Mutating a minibinder against the Z-binding domain of human double-stranded RNA-specific adenosine deaminase

The surface the binder covers is centred on one helix of the Z-binding domain of human double-stranded RNA-specific adenosine deaminase. Nonpolar side chains sit in the middle of this helix, with charged ones around them and an arginine near each end. Next to it, the first residues of the target chain add a hydrophobic patch.

Target sequence: FLDMAEIKEKICDYLFNVSDSSALNLAKNIGLTKARDINAVLIDMERQGDVYRQGTTPPIWHLTD

Starting binder, 91 residues: MSEEEEKERLRRQIRARYVMIAKMGKELVRKLEAKGEEGRREIERILMLVFFADMALHLSKDPQISPEDLRMLLSDVEDILEDIARALAAQ

The binder's second helix lies across target F1, L2, M4 and I7 and continues along the target helix towards R47. Its third helix runs back from target R53 and I43, past N39, to R36 and K34.

Every structure and effect described here comes from a model that predicts structures, and none from a binding experiment. Each mutant is built on and compared with the template, the best design so far, which at first is the starting binder.

1. L to E at position 59, in the binder's second helix. The predicted effect is strongly negative. The leucine rests against target A40, I43, D44 and R47, whereas with glutamate the model cannot place the binder reliably. A likely reason is the cost of burying a carboxylate against nonpolar side chains and beside the target's acidic D44.

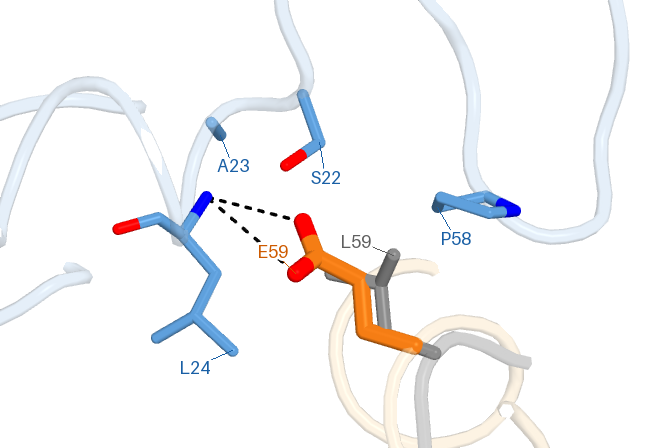
L to E at position 59, with the old binder laid onto the new pose, the old side chain in gray, the new one in orange and target S22, A23, L24 and P58 in blue. Each close-up shows one of several predicted models, with close polar atoms joined by dashes; a bond that most other predictions lack is treated as absent in the text.

2. D to Q at position 62, in the loop between the binder's second and third helices. This mutant underperforms in silico. The aspartate forms a salt bridge with target R47; glutamine still touches that arginine but has no charge to pair with it. Binder M48, F51 and L59 also lose contact with target F1, M4 and R47, respectively. The charge pair may help hold this end of the binder in place.

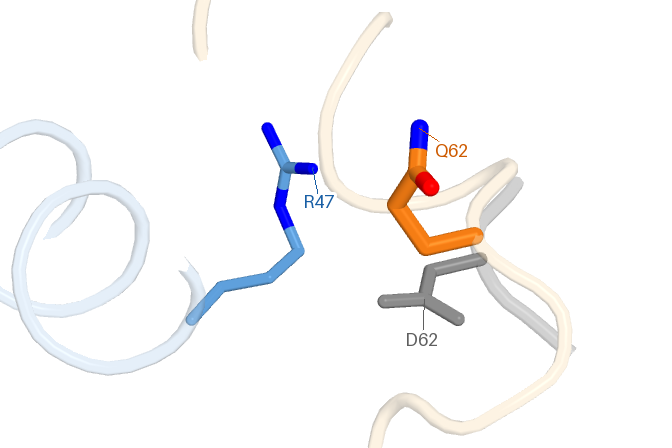
D to Q at position 62, shown with target R47.

3. M to V at position 48, in the second helix. The result is probably a predicted loss. Methionine reaches target F1 and L2, while the shorter valine keeps only L2, and binder F52 trades target I7 for L2. If the loss is real, it may reflect valine's limited reach or its weaker preference for helices. The template stays as it is.

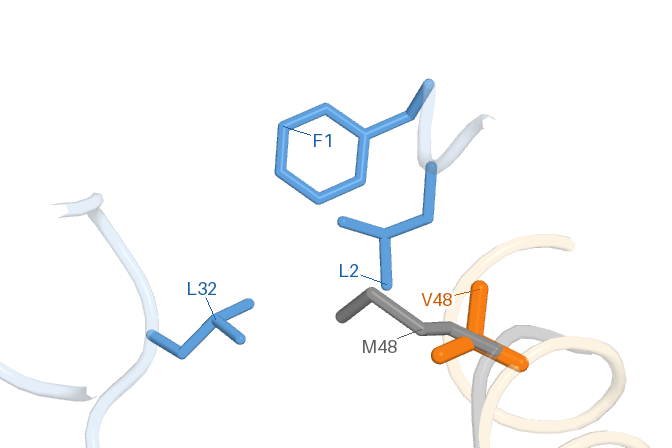
M to V at position 48, shown with target F1, L2 and L32.

4. D to Y at position 79, in the third helix. Predicted affinity is essentially unchanged. The aspartate makes salt bridges with target K34 and R36, lies against R36 and shares a backbone hydrogen bond with it. Tyrosine keeps only the packing. Among other shifts, binder R45 moves away from the like charge of target R36 and hydrogen-bonds to target T33, which may offset the losses. The mutation is not kept.

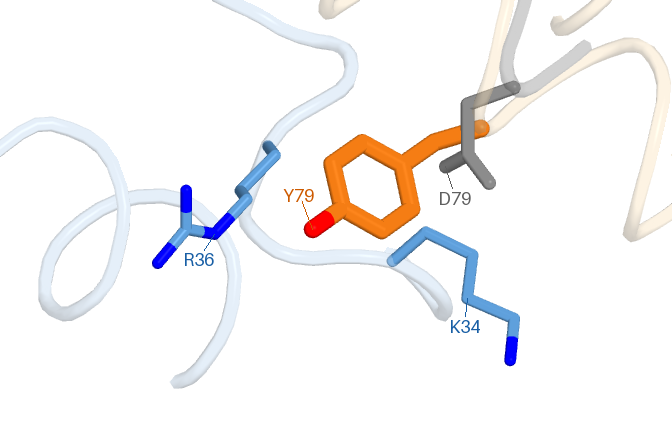
D to Y at position 79, shown with target K34 and R36.

5. M to F at position 55, in the second helix. By the model, this mutant is less likely to bind. Methionine sits among target M4, A40 and V41; phenylalanine keeps M4 and A40 but exchanges V41 for D44. Its neighbours adjust too, with binder F52 moving from target D37 to T33 and V41, and binder L59 losing target I43. The rigid ring seems to fit this space poorly and to disturb the packing around it.

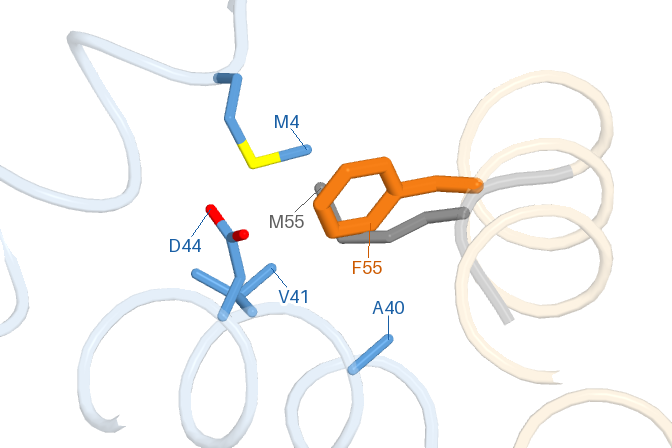
M to F at position 55, shown with target M4, A40, V41 and D44.

6. L to W at position 73, in the third helix. Predicted affinity decreases sharply. The leucine covers target A40 and I43, which it shares with binder L59, and the tryptophan mutant yields no dependable model of the complex. The helices presumably meet too closely here to admit an indole ring.

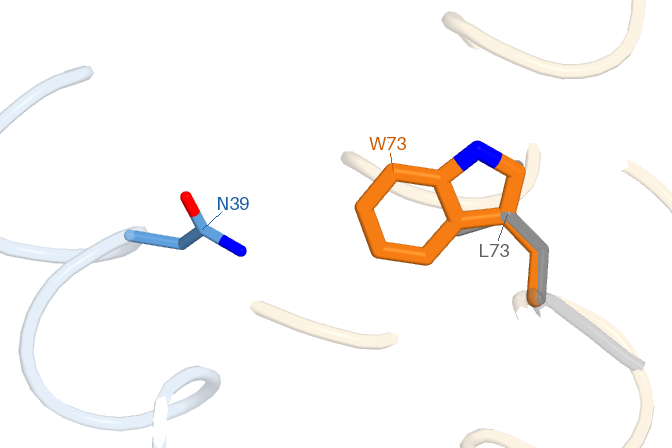
L to W at position 73, with the old binder laid onto the new pose and target N39 drawn.

7. D to Q at position 79. The predicted effect is neutral, and the template is unchanged. Glutamine gives up the salt bridges to target K34 and R36 but retains the packing and the backbone hydrogen bond with R36. Elsewhere, binder M48 slips off target F1. Together with the tyrosine mutant, this suggests that the starting binder does not depend on a negative charge at position 79.

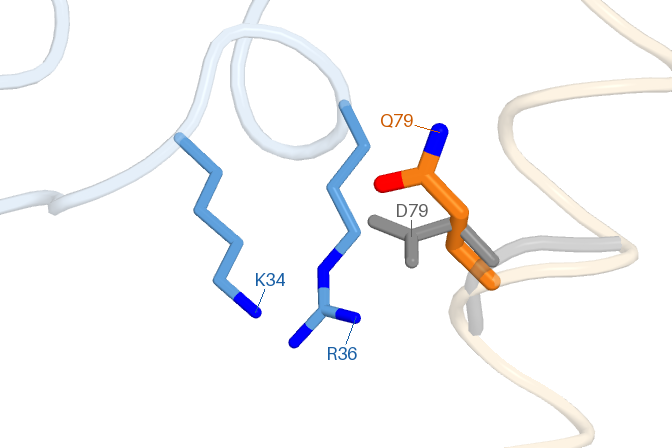
D to Q at position 79, shown with target K34 and R36.

8. F to N at position 52, in the second helix. This is a predicted gain, and the mutant becomes the template. Phenylalanine touches target I7 and D37, while asparagine touches only D37, and binder M48 loses target F1. Lost contacts do not by themselves explain an improvement. One possibility is that a small polar amide is a better neighbour for the charged D37 than a large nonpolar ring.

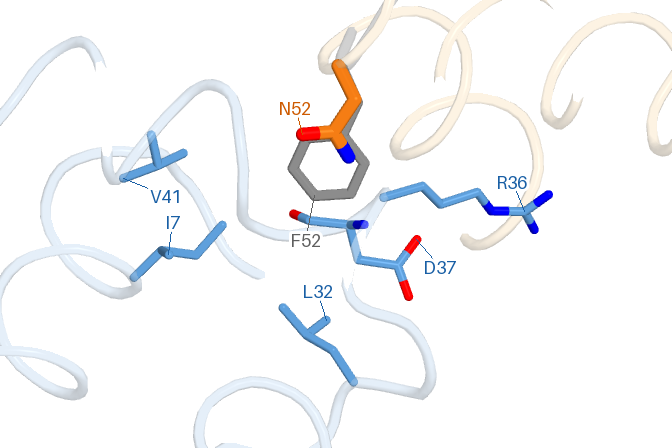
F to N at position 52, shown with target I7, L32, R36, D37 and V41.

9. F to W at position 51, in the second helix. The mutant outperforms the template in silico, so binder W51 is carried forward along with N52. Both rings lie against target M4, and no change of partner accounts for the difference. The broader indole may simply cover more of this hydrophobic patch.

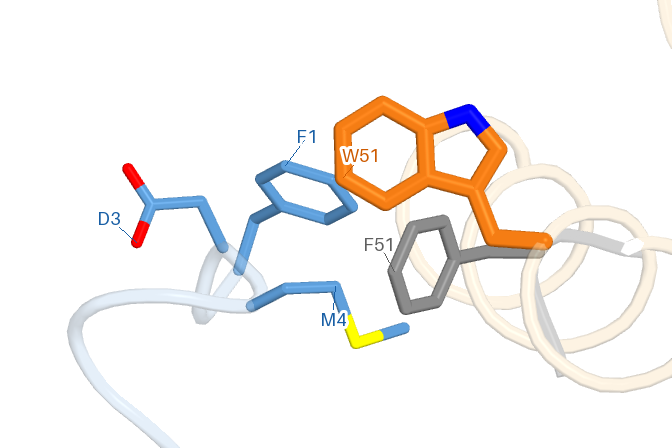
F to W at position 51, shown with target F1, D3 and M4.

10. D to E at position 69, in the third helix. A large predicted loss follows. The aspartate touches target I43 and forms a salt bridge with target R53, close to the like charge of target E46. With glutamate, the binder's placement becomes uncertain. Since the charge is the same, the extra methylene is the likely cause, perhaps by moving the carboxylate out of line with R53 or nearer to E46.

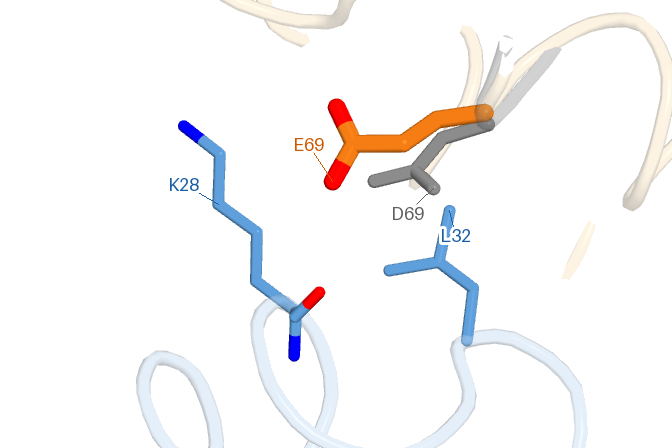
D to E at position 69, with the old binder laid onto the new pose and target K28 and L32 drawn.

11. D to A at position 79. The model finds this mutant far less likely to bind. The backbone hydrogen bond with target R36 survives, but the salt bridges to target K34 and R36 are gone, as is the packing against R36. Tyrosine and glutamine keep that packing and are tolerated, which points to side-chain contact more than charge. They are tested on an earlier template, however, so the comparison is imperfect.

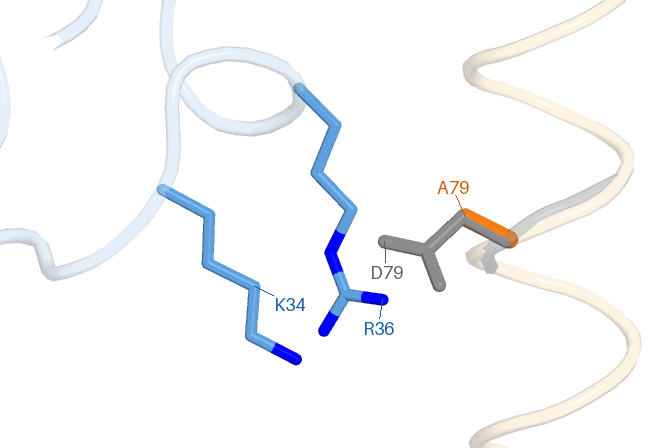
D to A at position 79, shown with target K34 and R36.

12. M to L at position 55. Predicted affinity increases, and L55 joins W51 and N52 in the template. Leucine keeps the methionine's contacts with target M4, A40 and V41 and adds D44, while binder I80 comes to rest on target R36. Phenylalanine also reaches D44, so that contact alone is an unlikely explanation. More plausibly, a compact aliphatic side chain fills the space without giving up V41 or displacing its neighbours.

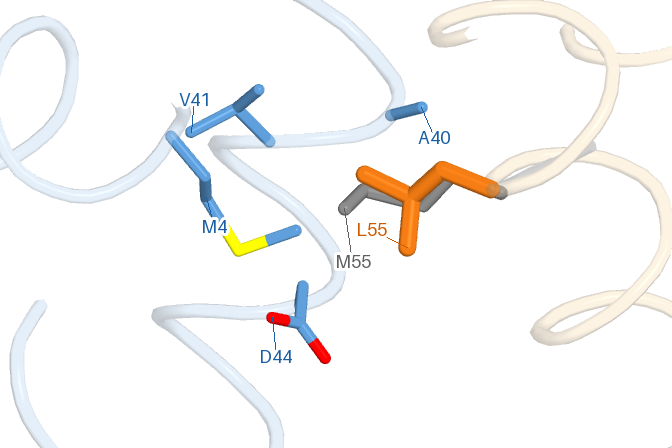
M to L at position 55, shown with target M4, A40, V41 and D44.

13. L to E at position 49, in the second helix. Here the predicted effect is negative. The leucine only grazes target R36 and D37, whereas glutamate forms a salt bridge with R36, and binder W51 and N52 pick up contacts as well. However, binder D79 loses its salt bridge with target K34 and its backbone hydrogen bond with R36. The new carboxylate may compete for an arginine that binder D79 and D83 already engage.

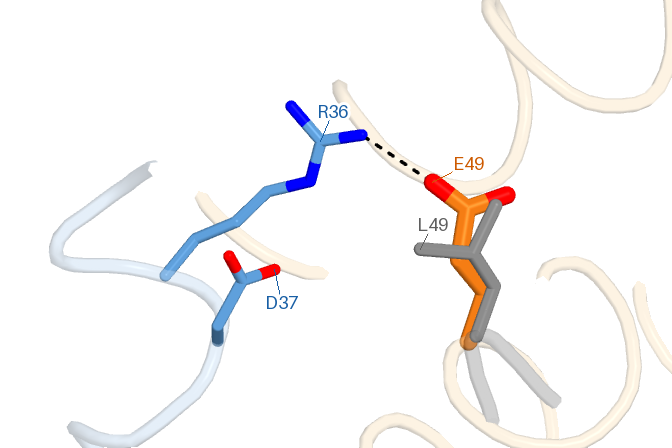
L to E at position 49, shown with target R36 and D37.

14. D to A at position 79, now on the template carrying L55. The mutant underperforms by a wide margin in silico. The aspartate still engages target K34 and R36 in this template, and with alanine the model settles on no reliable arrangement of the two chains. This supports the inference that a methyl group is too short to do the job against R36.

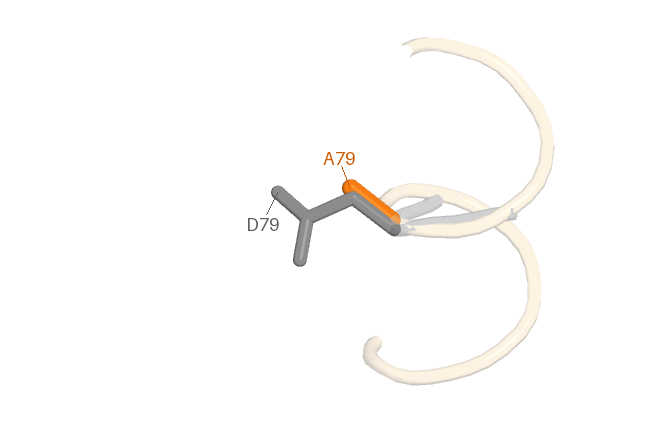
D to A at position 79, with the old binder laid onto the new pose and no target residue near enough to be drawn.

The best design is mutant 12, which combines F to W at position 51, F to N at position 52 and M to L at position 55. It shows a large predicted gain over the starting binder, and its interface is modelled with confidence.

Final binder: MSEEEEKERLRRQIRARYVMIAKMGKELVRKLEAKGEEGRREIERILMLVWNADLALHLSKDPQISPEDLRMLLSDVEDILEDIARALAAQ

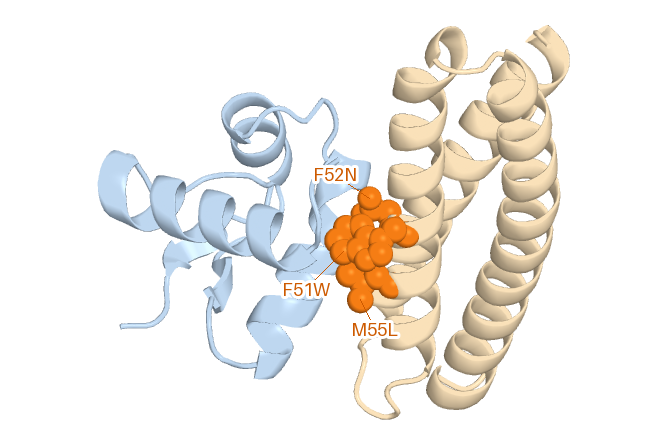
The whole final complex, with the target in pale blue, the binder in pale orange and the side chains that differ from the start as orange spheres.

At the centre of this interface, the predictions favor medium-sized aliphatic side chains: leucines at binder positions 55, 59 and 73, gathered around target A40, V41 and I43. Over the hydrophobic patch they favor tryptophan at position 51, which in the final model touches target M4, I7 and V41, and probably a long side chain such as methionine at 48. Position 52, facing target D37, does better in the model with a small amide than with a phenyl ring.

Around that core, the predictions favor aspartate at binder position 62 for target R47 and at 69 for target R53. Position 79 appears to need enough side chain to lie against target R36, which binder D76, I80 and D83 also contact, though those positions are untested. The changes the model argues against are a negative charge at binder position 59, bulky rings at 55 or 73, loss of the charge at 62, a longer acid at 69, alanine at 79, and an extra acid at 49 directed at target R36.